# Mutating a nanobody against a tautomerase domain

The surface covered by this binder combined a largely hydrophobic helical face, a strand with backbone groups available for pairing, and the adjoining loops. It belonged to a tautomerase domain-containing protein from Trichostrongylidae, and the binder was a 126-residue nanobody (VHH).

Target sequence: MPMVRVATNLPDKDVPANFEERLTDLLAESMNKPRARIAVEMMAGQRIMHGGVRNPVVLIKVHILYL

Starting binder: QVQLVESGGGLVQAGGSLRLSCAASGRTSSNIAMGWFRQAQGKEREFVATIFTLIDKTYYTNSVKGRFTISRDDATNTVYLQMNSLKPEDTAIYYCAAARLSSIIDFGDADSFGYWGQGTQVTVSS

Computed backbone of the complex, before any changes:
């Protein structure tokens, strides 16, 4: 079962309430897996620097959980 | 797997407007960001504007804020750049770019974008 963790320096107010649903749909299509087999976690408002600057950044980590 | 085709470039007088279009085809449902970069003669390619498609958030380089607007039409998988109050320093080849799901996406960094169009020339005369 894929678990996807998303971290961003965008504030929470800038992330739509349906983000996790939309990402689940994208992952279900791209991985050819049912929505019930996908978990998505969003961590907004994180302190992230990339390349020495604070551009808007999204970090995505995919974990495969075998059960 | 994603093809990007730009259109709408051309010659325009300073103070004028142009609208660039970028039609995406192929497996476009996996694009998580699209954007515009430009390259003036003798310079490195630079960030212009990006839209994070899952959030509908837009980001602009400082020199175009208030003059350029990026937007997206979900039904046609097309991204637009409305360019107003054009200046001679906006003269460049404008490239459409797309990023798919990856471990790091920096919306102002060309290296985050794996798919690129052929470019369209914009020339602003004084």
């Amino acid at each position: 079962m894929p678990m996807v963790r998303v971290a961003t320096n965008l504030p929470d107010k800038d992330v739509p309430a349906n983000f996790e649903e939309r990402l689940t749909d994208l992952l279900a299509e791209s991985m050819n897996k049912p929505r019930a087999r996908i978990a998505v976690e969003m961590m907004a408002g994180q302190r992230i620097m990339h390349g020495g600057v604070r551009n808007p950044v999204v970090l995505i980590k995919v974990h495969i959980l075998y059960l | 797997q994603v093809q990007l085709v730009e259109s709408g470039g051309g010659l325009v007088q300073a103070g004028g407007s142009l609208r660039l279009s970028c039609a995406a085809s192929g497996r476009t449902s996996s694009n998580i960001a699209m954007g515009w970069f430009r390259q003036a003669q003798g310079k490195e390619r630079e960030f212009v504007a990006t839209i994070f498609t899952l959030i509908d958030k837009t980001y602009y380089t400082n020199s175009v804020k208030g003059r350029f607007t990026i937007s997206r039409d979900d039904a046609t998988n097309t991204v637009y750049l409305q360019m107003n109050s054009l200046k001679p320093e906006d003269t460049a080849i404008y490239y459409c770019a797309a990023a798919r799901l990856s471990s790091i996406i920096d919306f102002g960094d060309a290296d985050s974008f794996g798919y690129w169009g052929q470019g369209t020339q914009v020339t602003v005369s004084s």

All structures and binding outcomes here were computed, and only experiments could confirm them. Residues were numbered sequentially along each chain, without an antibody numbering scheme.

In the starting model, the binder's CDR3 loop paired with the target strand, CDR2 lay around target Phe19, and CDR1 reached target Glu29. Each round added mutations to the running best and was judged against it.

## Round 1: L101G/I104V

In CDR3, Leu101 rested against target Ile60, and Ile104 against target His50, Val57 and Leu59. The predicted hold on the target became looser, and the starting design was retained. The variant could not be placed reliably. Both mutations removed nonpolar surface, which may have left the strand less well covered.

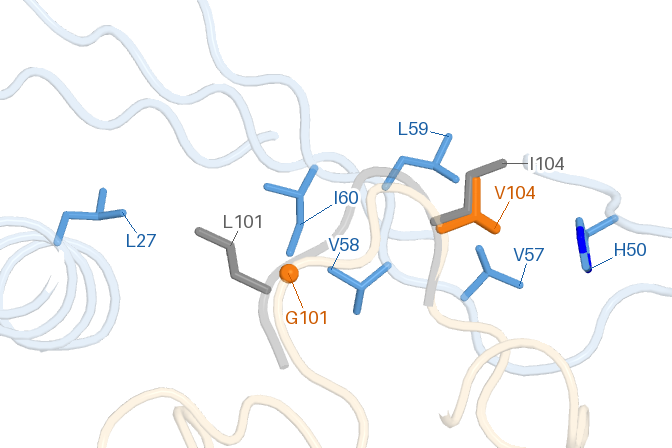
L101G/I104V near target His50, Leu59 and Ile60, with old side chains gray, new ones orange and target residues blue. Throughout, dashed lines are the polar contacts of just the one model drawn; only those that persist from model to model count as bonds in the text.

## Round 2: L54Y/F107E

Leu54 in CDR2 touched target Phe19 and Leu23, while Phe107 in CDR3 covered target Pro56 and Val58. The variant was expected to bind far less avidly than the running best and was dropped. No dependable complex emerged. A charge on a nonpolar patch, or a bulky ring against the helix, could have been responsible.

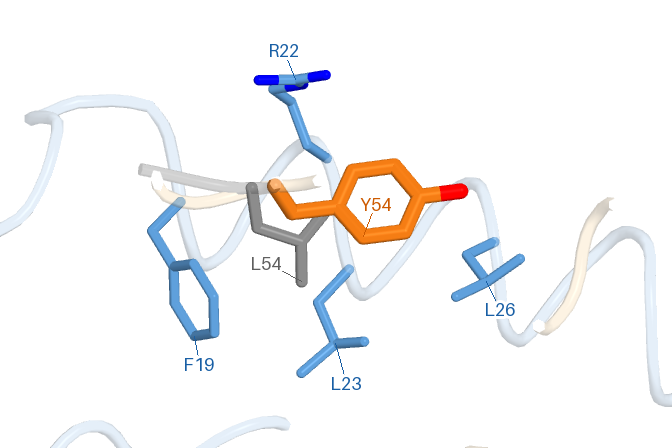
L54Y beside target Phe19, Arg22, Leu23 and Leu26.

## Round 3: I55Y/S102G

Ile55 in CDR2 lay against target Pro16 and Phe19, and Ser102 in CDR3 only grazed target Ile60. Predicted affinity fell sharply, so neither mutation was kept. The binding geometry was uncertain, but tyrosine may have been too large, or glycine may have made CDR3 too flexible.

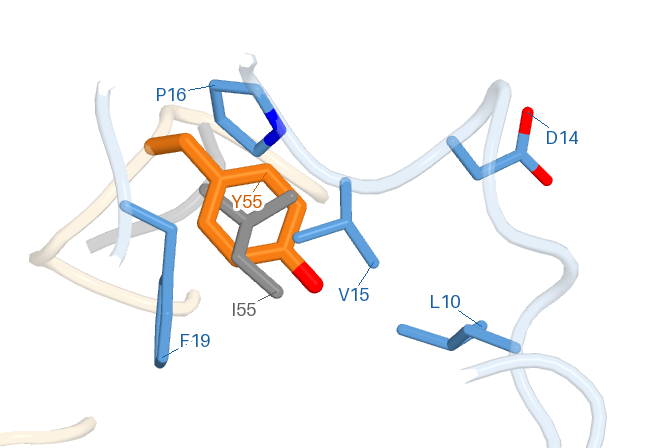
I55Y near target Leu10, Pro16 and Phe19.

## Round 4: I105L/F107L

Binder Ile105 and Phe107 made backbone hydrogen bonds to target Val58 and Pro56, respectively, with the phenyl ring touching both. The pair appeared beneficial to predicted binding and entered the running best.

Both backbone bonds survived, and Leu107 still touched target Pro56 but not Val58. Elsewhere, binder Ile55 reached target Leu10, and binder Tyr59 gained a hydrogen bond to target Asn55. A smaller residue at 107 may have let CDR2 settle closer, although neither mutation was tested alone.

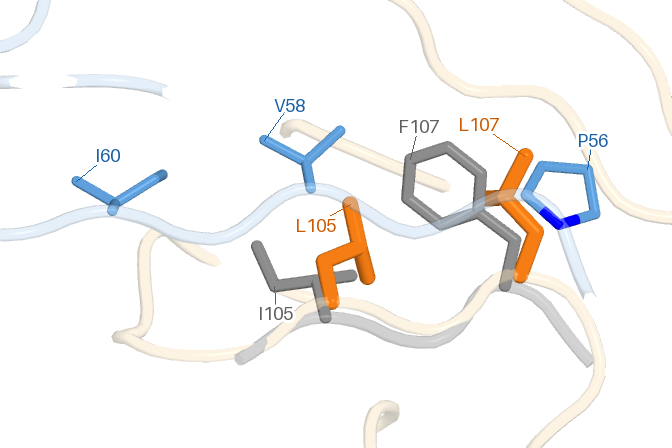
I105L/F107L alongside target Pro56, Val58 and Ile60.

## Round 5: S29F/K57R

Ser29 in CDR1 was hydrogen-bonded to target Glu29. Lys57 in CDR2 touched target Leu10 and formed a salt bridge with target Asp14. Modelled affinity was greatly reduced, and the pair was discarded. No trustworthy structure explained the loss; since arginine preserved the charge, added bulk at either site was a plausible cause.

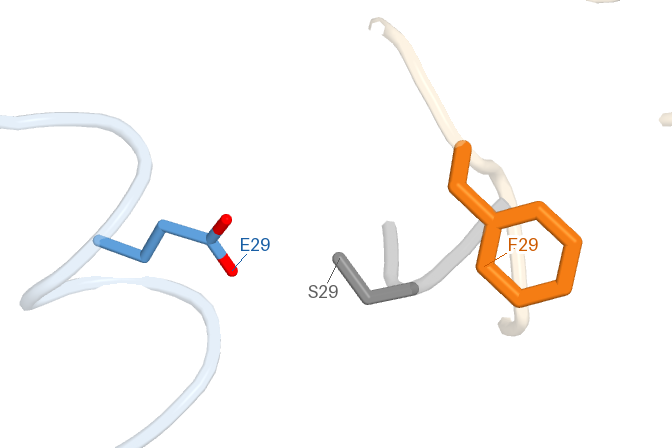
S29F near target Glu29, with the variant overlaid on the earlier design's pose.

## Round 6: S29F/I55T

Binder Ser29 still bonded to target Glu29, and binder Ile55 contacted target Leu10, Val15, Pro16 and Phe19. The computed hold loosened, leaving the running best unchanged.

Phe29 lay against target Asp25, Leu26 and Glu29 without the hydrogen bond. Thr55 kept only target Pro16 and Phe19, while binder Phe52 picked up target Leu10. The new packing apparently did not repay what was lost, but the cost could not be assigned to either mutation.

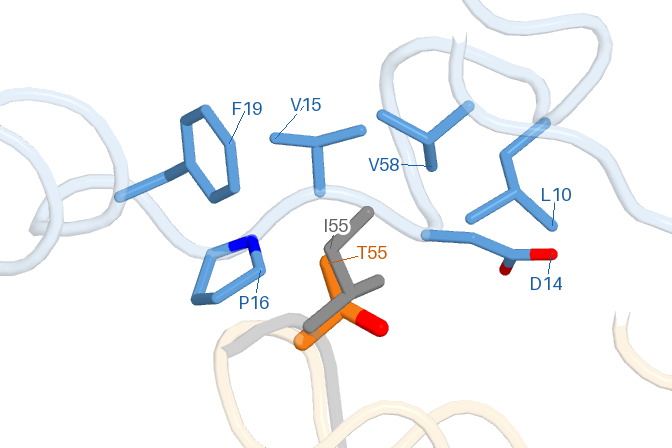
I55T among target Leu10, Val15, Pro16 and Phe19.

## Round 7: S30E/L54E

Ser30 in CDR1 brushed target Leu26, and binder Leu54 sat against target Phe19, Arg22 and Leu23. This variant was predicted to bind much less avidly and was set aside. Its position on the target was unresolved. Despite the nearby arginine, burying carboxylates against a mostly nonpolar helix was probably costly.

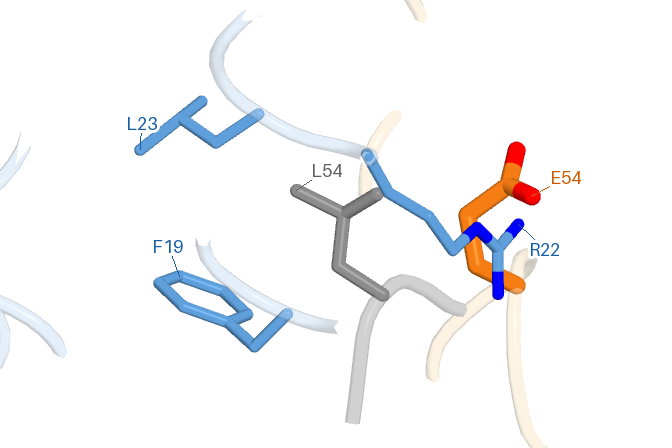
L54E near target Phe19, Arg22 and Leu23, with the variant superposed on the earlier design's pose.

## Round 8: S30V/L101Y

Binder Ser30 had only a glancing contact with target Leu26, whereas binder Leu101 leaned on target Ile60. Computed affinity went steeply down, and both mutations were rejected. With no reliable model of the contacts, crowding by tyrosine or burial of its hydroxyl remained a guess, and valine could also have contributed.

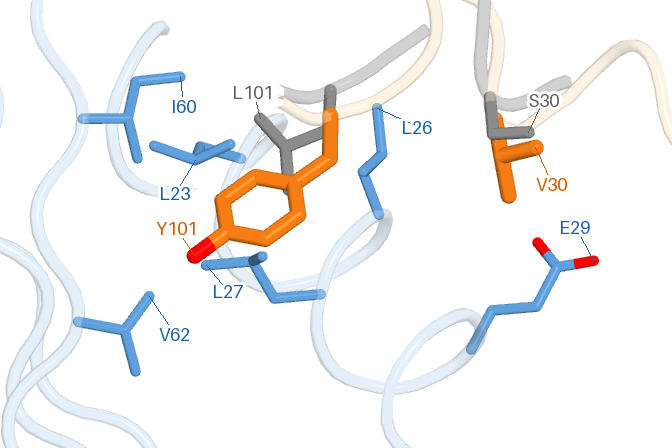
S30V/L101Y near target Leu26, Leu27, Ile60 and Val62.

## Round 9: Y59M/I104H

Tyr59 in CDR2 touched target Asn55 and Pro56, hydrogen-bonding to the former, and binder Ile104 lay against target His50 and Leu59. The pair appeared highly detrimental to predicted binding and was not kept.

The binder shifted. Met59 met target Pro56, Val57 and Val58, and His104 met target Lys61. Binder Leu105 replaced Ser103 as the backbone partner of target Ile60, while binder Ile55 lost target Leu10 and Val15. This suggested that the strand pairing had slipped out of register, at a cost that new contacts did not offset.

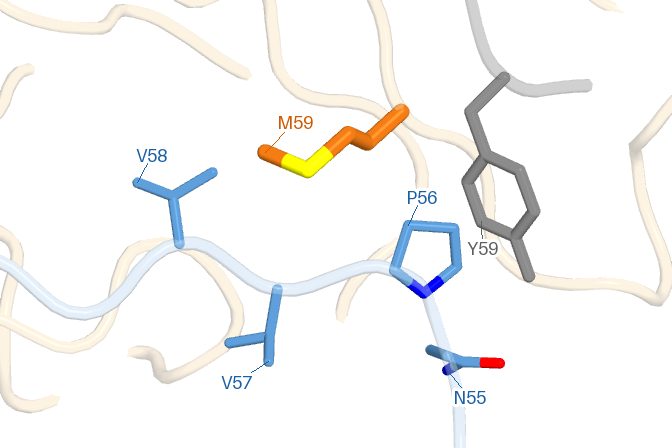
Y59M beside target Asn55, Pro56, Val57 and Val58.

## Round 10: S30L/K57H

Binder Ser30 scarcely reached target Leu26, and binder Lys57 touched target Leu10 while pairing with target Asp14. Predicted affinity improved, and this variant became the running best.

Leu30 nestled against the target's Leu26 and Ser30. His57 gave up the salt bridge but touched target Leu10 and Pro56. Better packing at one or both sites probably outweighed the ion pair, which often contributes little when exposed to water.

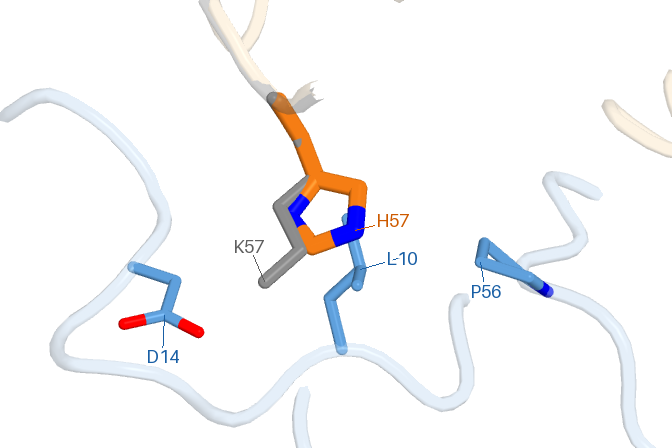
K57H near target Leu10, Asp14 and Pro56.

## Round 11: I55T/I104V

Binder Ile55 spanned target Leu10, Val15, Pro16 and Phe19, and binder Ile104 contacted target His50 and Leu59. The modelled hold tightened, and both mutations were carried forward.

Val104 kept the same partners, while Thr55 retained target Pro16 and Phe19. These contacts did not explain the gain. Each mutation had earlier belonged to a losing pair, a reminder that the result for a pair need not hold for its members.

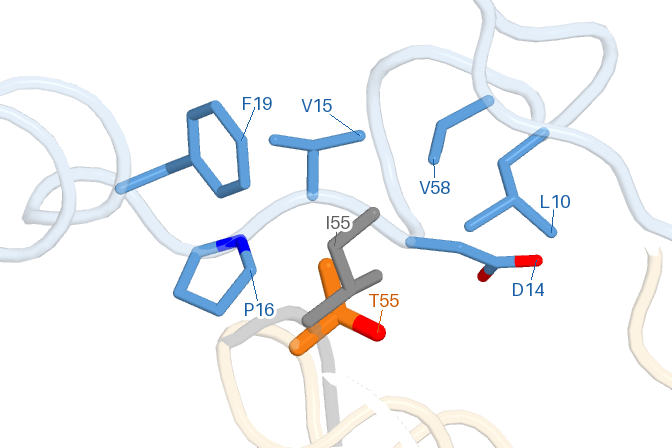
I55T beside target Leu10, Val15, Pro16 and Phe19.

## Round 12: S29F/T53S

Binder Ser29 hydrogen-bonded to target Glu29, and Thr53 in CDR2 made a backbone hydrogen bond to target Arg22. The variant was expected to bind less avidly, so the running best stood. Ser53 preserved its bond, whereas Phe29 merely touched the glutamate. An aromatic ring may have suited that spot poorly, though the missing threonine methyl could also have mattered.

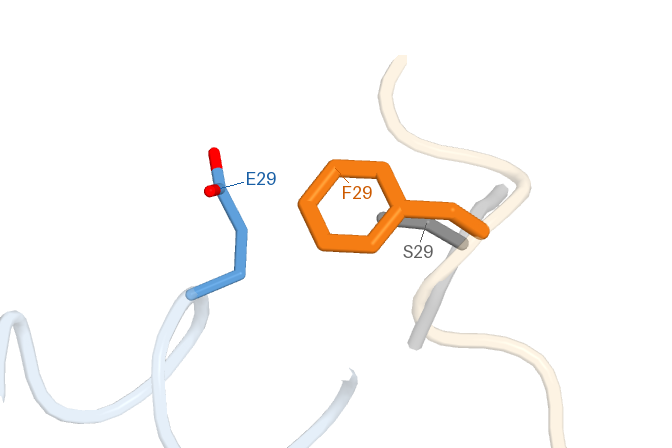
S29F next to target Glu29.

## Round 13: S29F/H57R

Binder Ser29 again started with its bond to target Glu29, and binder His57 lay against target Leu10 and Pro56. Predicted affinity dropped heavily, and the pair was discarded. No convincing arrangement was found. The result echoed round 5 and hinted that arginine fitted poorly at 57, since S29F cost less with other partners.

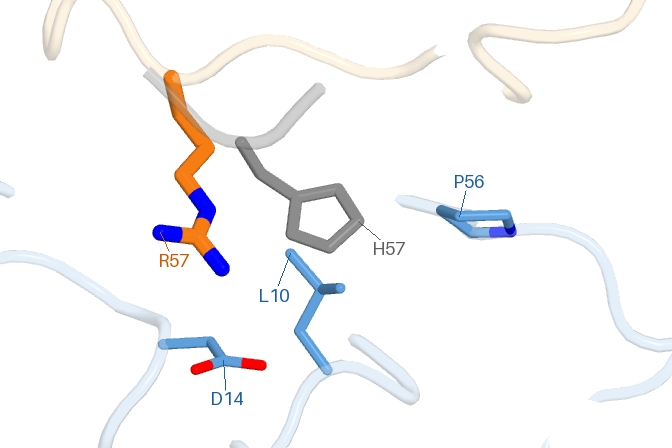
H57R near target Leu10, Asp14 and Pro56.

## Round 14: T55Q/H57L

Binder Thr55 touched target Pro16 and Phe19, and binder His57 touched target Leu10 and Pro56. The mutations appeared strongly detrimental to computed binding and were dropped.

The binder moved, with Gln55 adding target Arg22 and Leu57 meeting target Leu10, Pro16 and Phe19. Despite some gains elsewhere, the hydrogen bonds to target Glu29 and Arg22 disappeared, as did the contact of binder Leu30 with target Leu26. Repacking of CDR2 seemed to have disturbed the fit along the helix.

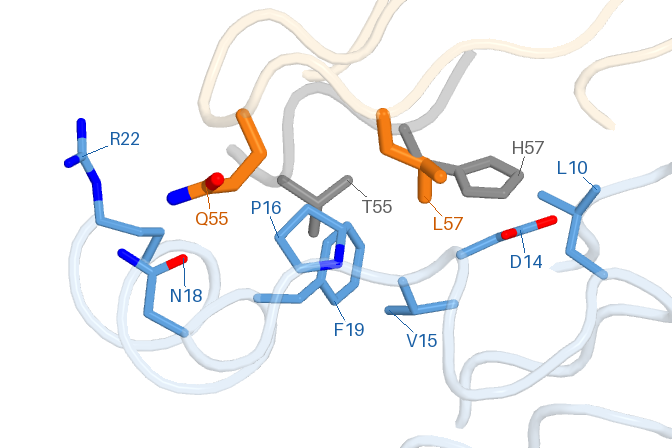
T55Q/H57L near target Leu10, Pro16, Phe19 and Arg22, with the old binder overlaid on the new pose.

## Round 15: S29I/L105I

Binder Ser29 hydrogen-bonded to target Glu29, and binder Leu105 paired with the backbone of target Val58. Modelled affinity improved, and the pair joined the running best.

Ile29 exchanged the hydrogen bond for packing against the glutamate. The restored Ile105 kept its backbone bond and also pressed against target Val58. Beta-branched residues suit strands, which may have helped, but the two effects were not separated.

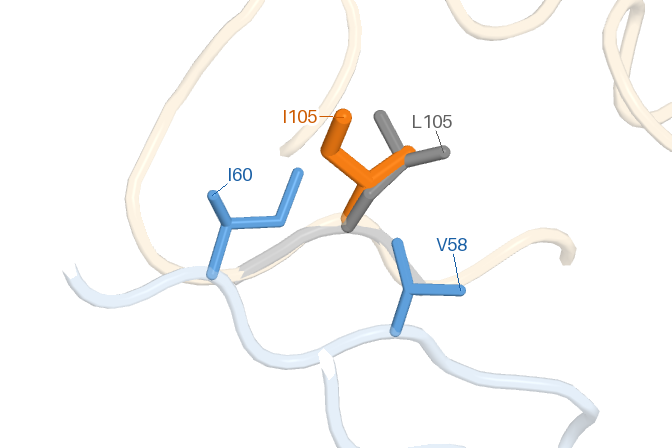
L105I alongside target Val58 and Ile60.

## Round 16: L101F/S102L

Binder Leu101 rested on target Ile60, which binder Ser102 only skimmed. The predicted hold became far looser, and neither mutation was kept. Phe101 reached target Leu27, Ile60 and Val62, while Leu102 remained peripheral. The broader contact did not account for the loss; strain in CDR3 was one possibility.

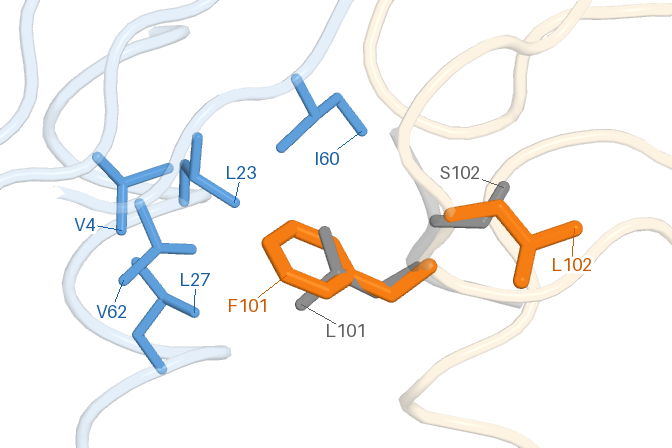
L101F/S102L near target Leu27, Ile60 and Val62.

## The final design: S29I/S30L/I55T/K57H/I104V/F107L

The best design overall came from round 15 and incorporated rounds 4, 10 and 11, with position 105 returned to isoleucine. It was predicted to bind far better than the start, and its interface was modelled with confidence.

Final binder: QVQLVESGGGLVQAGGSLRLSCAASGRTILNIAMGWFRQAQGKEREFVATIFTLTDHTYYTNSVKGRFTISRDDATNTVYLQMNSLKPEDTAIYYCAAARLSSVIDLGDADSFGYWGQGTQVTVSS

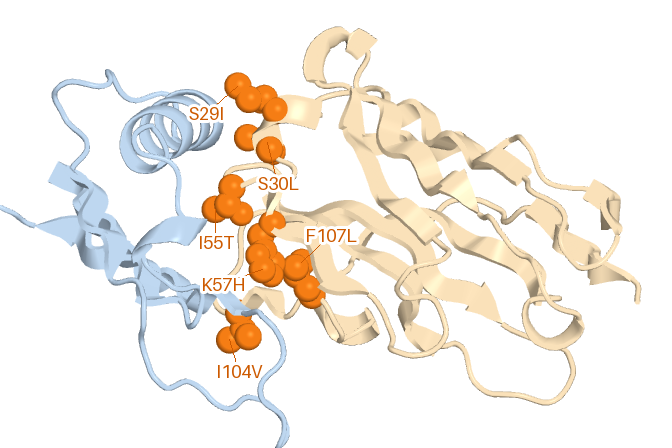
The whole final complex, with the target pale blue, the binder pale orange and side chains that differ from the start as orange spheres.

## What this target wanted from a binder

The predictions favored a CDR3 whose residues 103, 105 and 107 paired with the backbone of target Ile60, Val58 and Pro56. Aliphatic side chains suited this stretch, namely binder Leu101, Val104, Ile105 and Leu107. Binder Asp106 added hydrogen bonds to target His50 and Asn55, and binder Tyr59 also bonded to that asparagine.

On the helical face, the favored binder placed Leu54 against target Phe19 and Leu23, Leu30 against target Leu26, and Ile29 beside target Glu29, which formed a salt bridge with binder Arg27. Binder Phe52, a compact Thr55 and His57 gathered around target Leu10.

The predictions disfavored variants with glutamate facing nonpolar patches (binder 30, 54 and 107), glycine at 101 or 102, aromatic rings at 29, 54, 55 or 101, or arginine at 57, as well as pairs that displaced the binder. Because all mutations came in pairs, these preferences were firmer for the combinations than for any single residue.